# Editing a nanobody against a DUF4274 domain-containing protein

An isoleucine on a target loop sat at the center of the site, with aromatic side chains from the nanobody gathered around it. The target was a DUF4274 domain-containing protein from Gammaproteobacteria. Binding was never measured; all structures and outcomes here were computed predictions.

Target sequence: MATDTEILADTPSDDLRQLALTYNWDDGFSFPTRIADHPNCDLAVALELFWLANSDAVYLGDSHKTSYNTFSQTLANRILNNHYSIGSGSFELPLTKVQVYNFRQRGLPDIFPTNINGVQA

Starting nanobody (VHH): QVKLQESGGGLVQPGESLTLSCAVSVRLSSVFAVGWYRQAPGKQREMVASIYSNGKIHYLDSVKGRFTVSRDNTKNTVKLQMNSLKPEDTAIYYCNAFIIEDTTATNYWGQGTQVTVSS

A model of the two together, with the target as the first chain:
Amino acid sequence: MATDTEILADTPSDDLRQLALTYNWDDGFSFPTRIADHPNCDLAVALELFWLANSDAVYLGDSHKTSYNTFSQTLANRILNNHYSIGSGSFELPLTKVQVYNFRQRGLPDIFPTNINGVQA
Amino acid sequence: QVKLQESGGGLVQPGESLTLSCAVSVRLSSVFAVGWYRQAPGKQREMVASIYSNGKIHYLDSVKGRFTVSRDNTKNTVKLQMNSLKPEDTAIYYCNAFIIEDTTATNYWGQGTQVTVSS
């Protein structure tokens, strides 16, 4: 059974990220949309959502892997238009360097396959 | 090495203005975003204003209409005009650059400049 999860107006970005990571995506896009619309959803959380939802396949038109959905299209457009603030959070890309190269060759914009280092070295 | 140096902080009275300036050691046209964050004692660092490479600007809601961020790509400087200052604006202000290199994006920070708004 799914546990109800509450998103509040002041839910921190780190908590939004954890909610995305533990979400069962077979349950649809209603809850992820609440995350993507949240004022504390920063670029790192948005990128996490993008890859968790397989939005790369929607963006590239790969209907064999993922059906078209408005969530992924909206999220990709927001990321490309710099809708999301750059917060302090990190995003660890779930891809190898070879996979990143292949995505870029297929025309995926560079911002999507990018790690975010939240701390200056 | 990316280096950022802030200047222009100080002590002011409520309602007064300050201009912060930041010298950036790399070409501003090559960074993804540049701007200002602040941190008050005991609080988390928060974004105040950012300019993205596509020209979009984000402001913290509580400073909208009072603060204006700008950049000069020729001088490699970023400025924050702070008007109608309030005691809650008291913080250390940090210049920030967000730079994407290959597959990694990194935040770079200056040393910070103190802004104090007293009663």

Numbering ran sequentially along each chain, not by an antibody scheme. The isoleucine, target I86, lay against binder Y52 and F98. The binder's CDR2 loop met target N82 through I86, while CDR3 paired its backbone with target N115 and N117. Each round made one edit to the reference, the best design up to that point.

## Round 1: Y52R

Binder Y52, in CDR2, rested against target N82 and I86 and hydrogen-bonded to the backbone of target Y84. The Y52R variant was predicted to bind much less avidly than the reference. No reliable pose emerged. A flexible, charged arginine was probably a poor substitute for a ring beside the hydrophobic isoleucine.

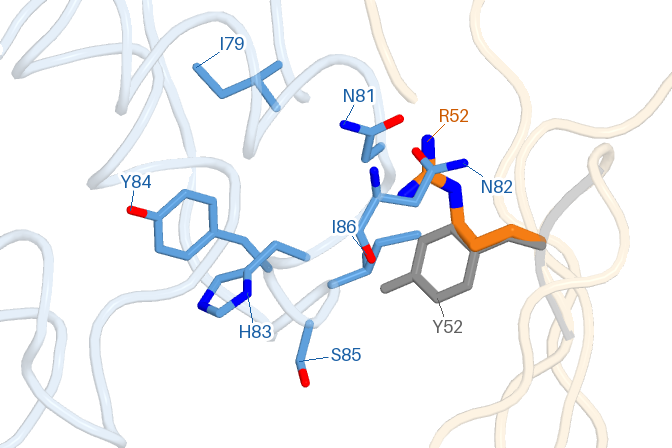
Y52R laid onto the earlier pose, with the old side chain gray, the new one orange and target residues, including N82, Y84 and I86, blue. Dashes in these pictures mark polar contacts in a single prediction; the text counts only contacts that most of the models share.

## Round 2: T103E

In CDR3, binder T103 touched target V100 and used its backbone to hydrogen-bond with target N115. When T103E was introduced, the modelled complex was far weaker. The binder could not be placed with confidence. The negative charge may have been responsible, although with target K97 and R104 nearby, the contacts gave no clear explanation.

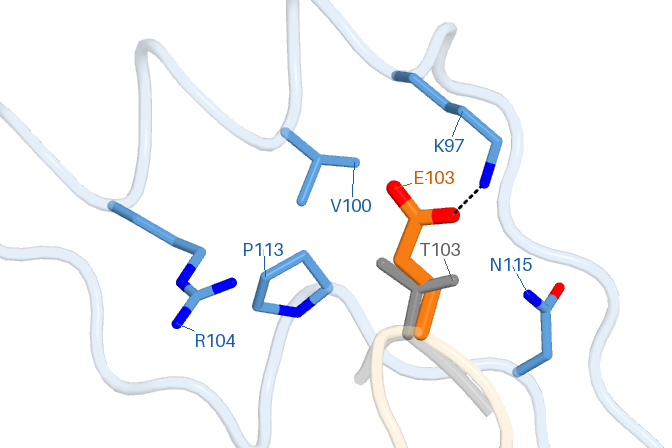
T103E with target K97, V100, R104 and N115.

## Round 3: N54Y

Binder N54, in CDR2, formed a hydrogen bond with target N82. Relative to the reference, N54Y was predicted to strongly disfavor complex formation. There was no dependable pose to inspect, but a bulky ring plausibly could not fit where the small amide had made its bond.

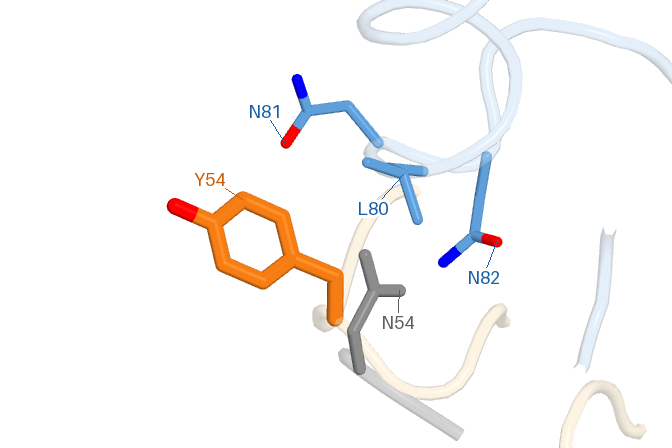
N54Y with target L80, N81 and N82.

## Round 4: Y52D

This edit put aspartate in place of the binder ring covering target N82 and I86. The Y52D variant was expected to bind far less avidly than the reference, and its placement was uncertain. With both charges now faring badly here, the likely common cause was a charged group replacing the aromatic surface.

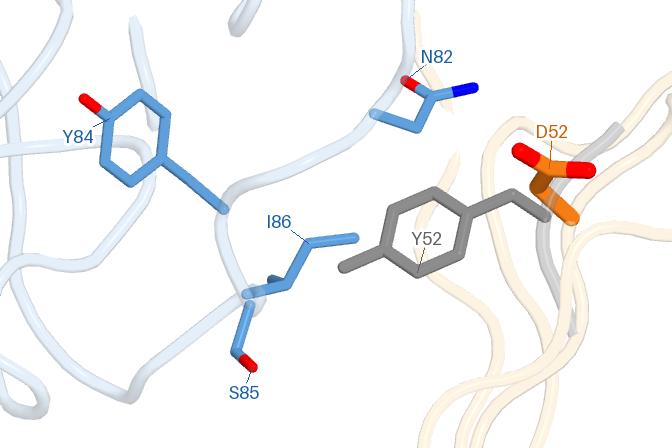
Y52D laid onto the earlier pose, with target N82, Y84, S85 and I86.

## Round 5: T104E

Binder T104, in CDR3, leaned on target N115. With T104E, the predicted complex was tighter, and this variant became the reference.

Glutamate kept that contact and added a hydrogen bond to target N115, probably helped by its longer reach. Binder A105 gained packing against target I116 and a backbone hydrogen bond to target N117, while binder D102 lost a salt bridge to target K97. Firmer attachment along the target loop seemed to outweigh that loss.

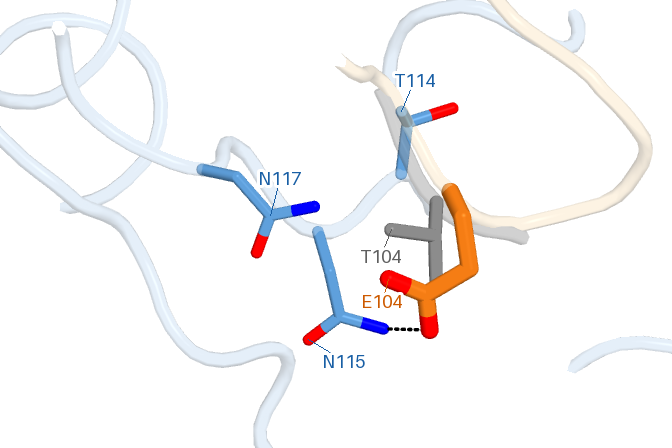
T104E with target T114, N115 and N117.

## Round 6: D102H

In the new reference, binder D102 of CDR3 held target R104 through a salt bridge and a backbone hydrogen bond. In the model, D102H strongly disfavored complex formation. The backbone bond survived and binder T103 picked up target L93, but the salt bridge disappeared. Removing negative charge near target R104 and K97 was a plausible cause.

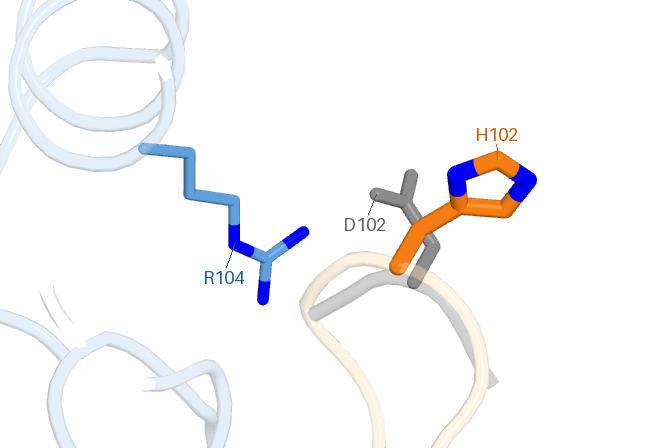
D102H with target R104.

## Round 7: Y52F

Binder Y52 still lay against target N82 and I86, and now hydrogen-bonded to the backbone of target Y84 and I86. The Y52F variant was predicted to bind much more avidly than the reference, and the edit was carried forward with T104E.

Phenylalanine kept the packing and gave up the hydrogen bonds. The ring therefore appeared to be the useful part. Burying a hydroxyl means stripping away its water, and its bonds here may not have repaid that cost.

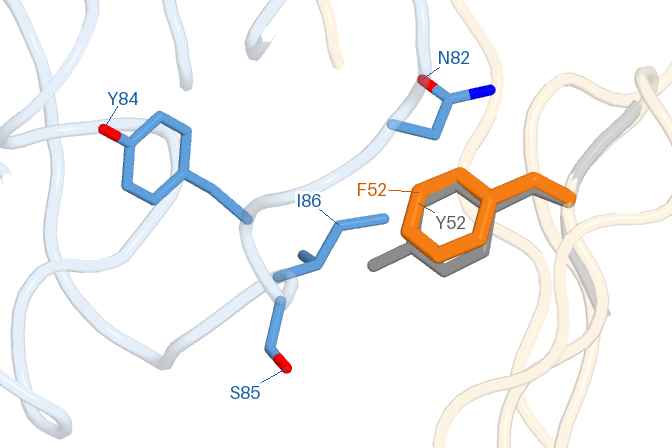
Y52F with target N82, Y84, S85 and I86.

## Round 8: F98A

Binder F98, in CDR3, nestled among target L43, I86 and I116. When F98A was introduced, the computed complex was much weaker. Alanine only grazed target I86. Binder F52 also lost that residue, and binder A105 and T106 lost hydrogen bonds with target N117. New packing elsewhere, including binder F32 against target L43, did not compensate. The ring likely anchored both target loops.

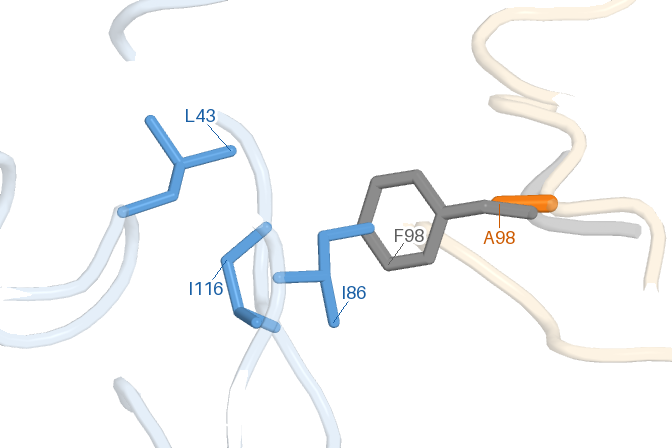
F98A with target L43, I86 and I116.

## Round 9: N107H

Binder N107, late in CDR3, made only glancing contact with target I86 and N117. Relative to the reference, N107H was predicted to favor complex formation, and it joined Y52F and T104E in a new reference.

Histidine lay against target G118 and V119, suggesting that its ring covered previously unused surface. Binder A33 also reached target I86, and framework Y37 moved its hydrogen bond from the backbone of target I86 to that of G87. Binder H58 lost a hydrogen bond to target S85, and binder F98 lost contact with target L43.

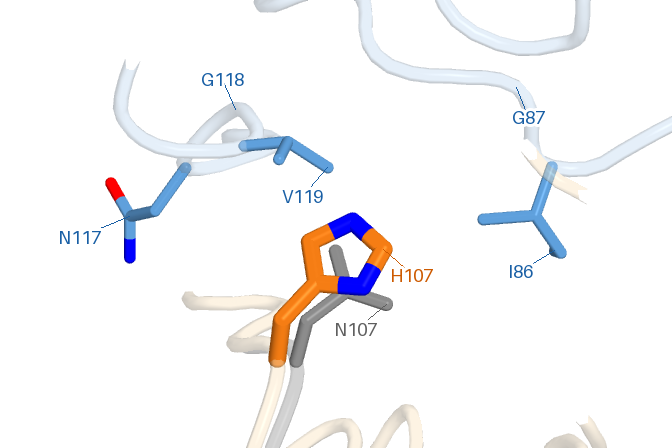
N107H with target I86, N117, G118 and V119.

## Round 10: T103S

Serine removed a methyl group from binder T103, which touched target V100 and paired with target N115. The T103S variant was expected to bind about as well as the reference, which was retained. Serine kept the backbone pairing and traded the V100 contact for hydrogen bonds to target R104 and the backbone of target P113. Binder D102 lost its hold on target R104, so gains and losses may have balanced.

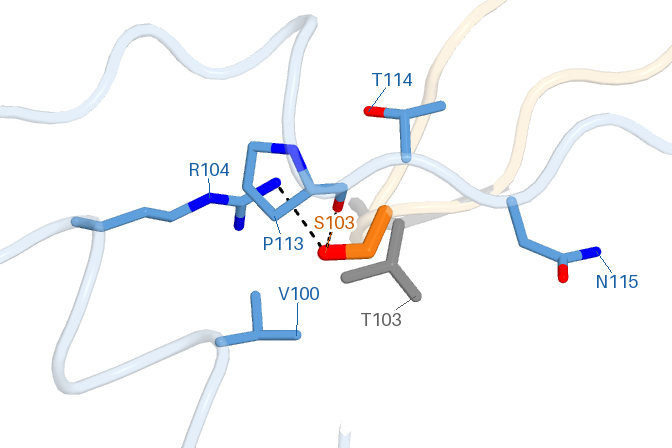
T103S with target V100, R104, P113 and N115.

## Round 11: F98Y

The ring of binder F98 now sat against target I86 and I116. With F98Y, the modelled complex was weaker. Tyrosine kept target I86 and bonded to the backbone of target N117, but left I116. Among other shifts, binder A33 lost target I86 and binder Y37 lost target G87. Accommodating the hydroxyl probably disturbed a snug hydrophobic fit.

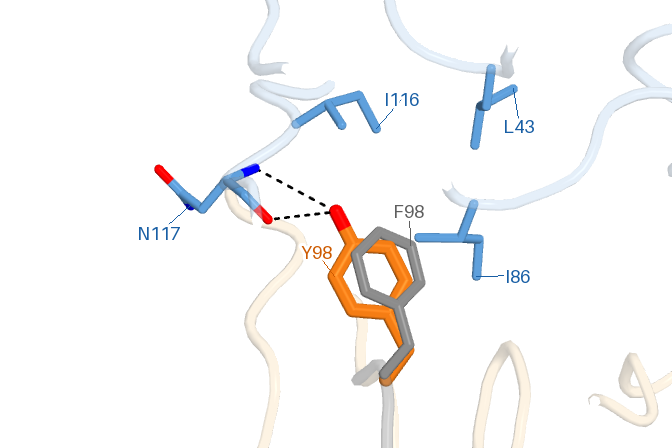
F98Y with target L43, I86, I116 and N117.

## Round 12: T103A

This edit trimmed binder T103, the neighbor of target V100 and N115, to alanine. In the prediction, T103A left complex formation essentially unaffected, and it was not kept. Backbone pairing with target N115 persisted, while the V100 contact vanished, as did the bonds between binder D102 and target R104. The backbone seemed to matter most here. The result also suggested that the lost salt bridge alone did not explain D102H.

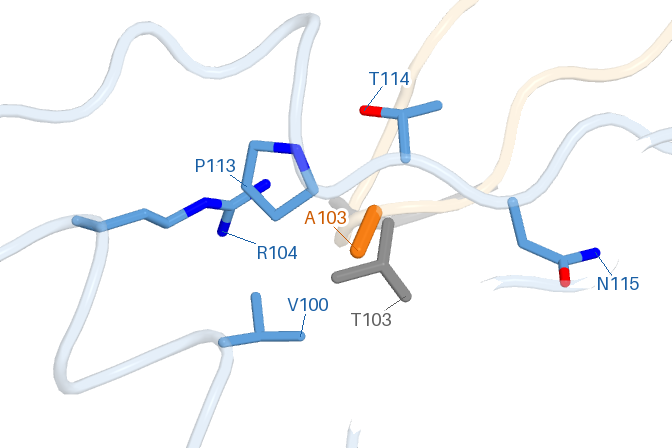
T103A with target V100, R104 and N115.

## Round 13: A105G

Binder A105, in CDR3, paired its backbone with target N115 and N117 and touched target I116. The A105G variant was predicted to bind about as well as the reference and was set aside. Glycine preserved the hydrogen bonds but lost the I116 contact. Either the methyl group contributed little, or new packing, such as binder H107 against target I86, made up for it.

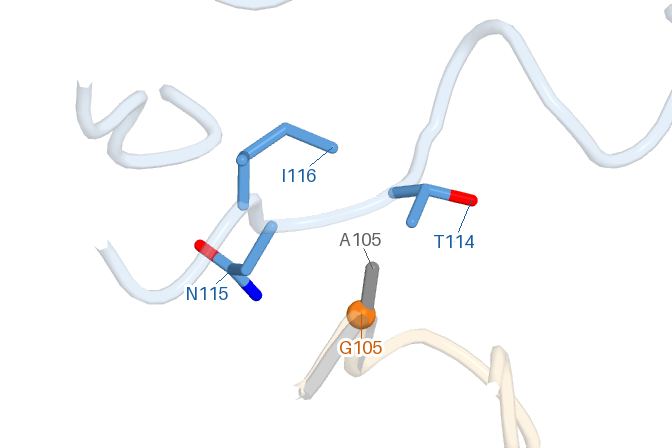
A105G with target T114, N115 and I116.

## Round 14: T103Q

Binder T103, in contact with target V100 and N115, was lengthened to glutamine. When T103Q was introduced, the computed complex was about as tight as before, so the reference stood. Glutamine reproduced threonine's contacts, although binder D102 again let go of target R104. Since glutamine resembles glutamate in size, charge became the likelier explanation for T103E.

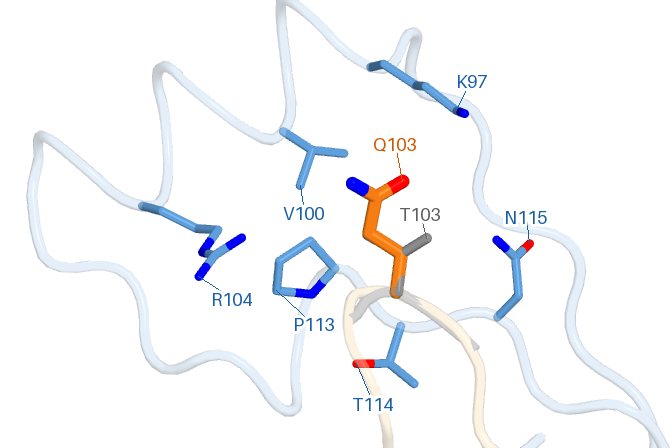
T103Q with target K97, V100, R104 and N115.

## Round 15: A33R

Binder A33, in CDR1, sat directly against target I86. Relative to the reference, A33R was predicted to disfavor complex formation sharply. No trustworthy pose resulted. The close hydrophobic packing around the isoleucine probably left no room for a long, charged side chain.

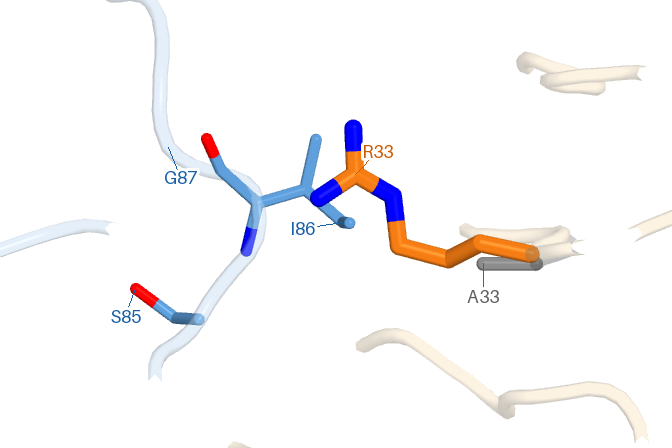
A33R laid onto the earlier pose, with target S85, I86 and G87.

## Round 16: T103M

Methionine replaced binder T103 beside target V100 and N115. The T103M variant was expected to bind about as avidly as the reference and was not adopted. It kept the existing contacts and also reached target K97. Extra packing at this position apparently added little.

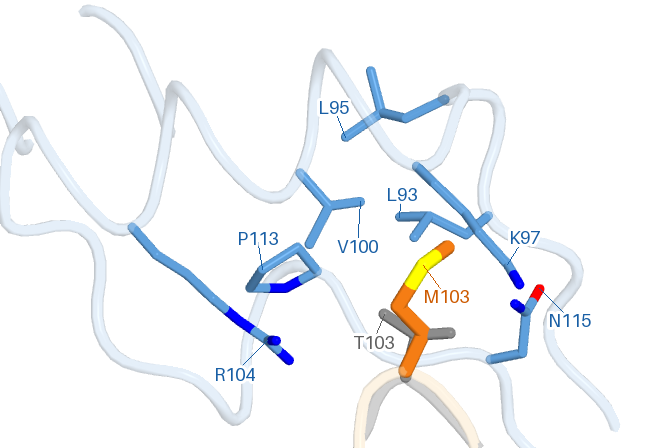
T103M with target K97, V100, R104 and N115.

## Round 17: I100T

Binder I100, in CDR3, only brushed target I111 and T114. With I100T, the predicted complex was about as tight, and the reference stayed. Threonine remained in faint contact with target I111. Neither side chain seemed engaged enough for the change in polarity to matter.

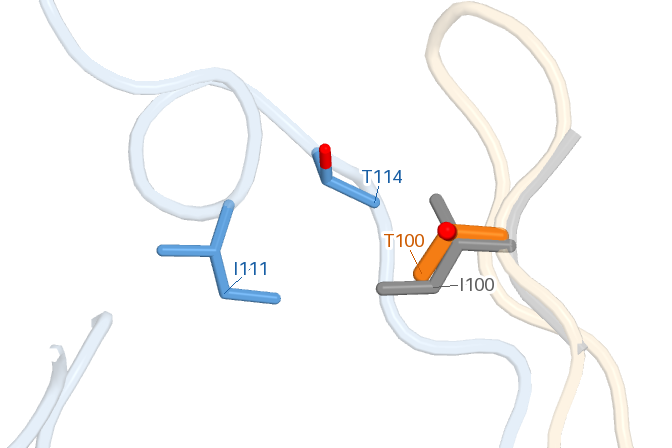
I100T with target I111 and T114.

## The design with Y52F, T104E and N107H

The best design carried these three edits and was predicted to bind far better than the start, with a confidently modelled interface. Y52F gave the largest step.

Final nanobody: QVKLQESGGGLVQPGESLTLSCAVSVRLSSVFAVGWYRQAPGKQREMVASIFSNGKIHYLDSVKGRFTVSRDNTKNTVKLQMNSLKPEDTAIYYCNAFIIEDTEATHYWGQGTQVTVSS

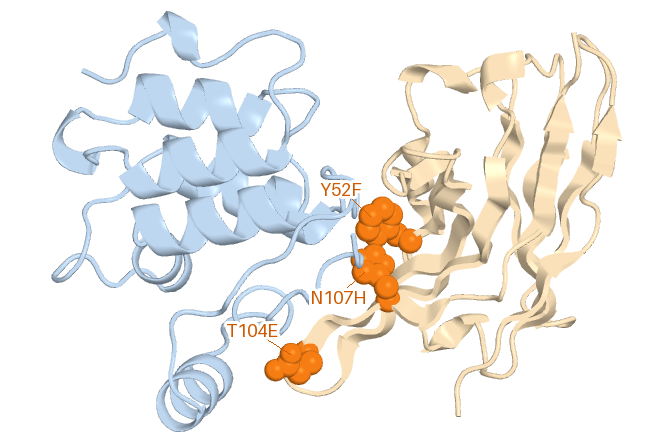
The whole final complex, with the target pale blue, the binder pale orange and the side chains changed by Y52F, T104E and N107H as orange spheres.

## What the predictions favored

Around target I86, the predictions favored close, nonpolar packing: phenylalanine at binder positions 52 and 98, and a small residue such as alanine at 33. Phenylalanine beat tyrosine at both aromatic positions, even though tyrosine made hydrogen bonds. Beside target N82, binder position 54 did better with a compact amide.

Along target N115 to V119, they favored backbone pairing through binder positions 103 and 105, a hydrogen-bonding glutamate at 104 and a histidine ring at 107. Near target R104, aspartate was preferred to histidine at binder position 102. There was latitude at binder position 103, which accepted every neutral residue tried, and in the single swaps at 100 and 105.

The binder changes to avoid, according to the models, were a charge at 52, arginine at 33, a bulky ring at 54, glutamate at 103, loss of the acid at 102, and removing the ring at 98 or adding a hydroxyl to it.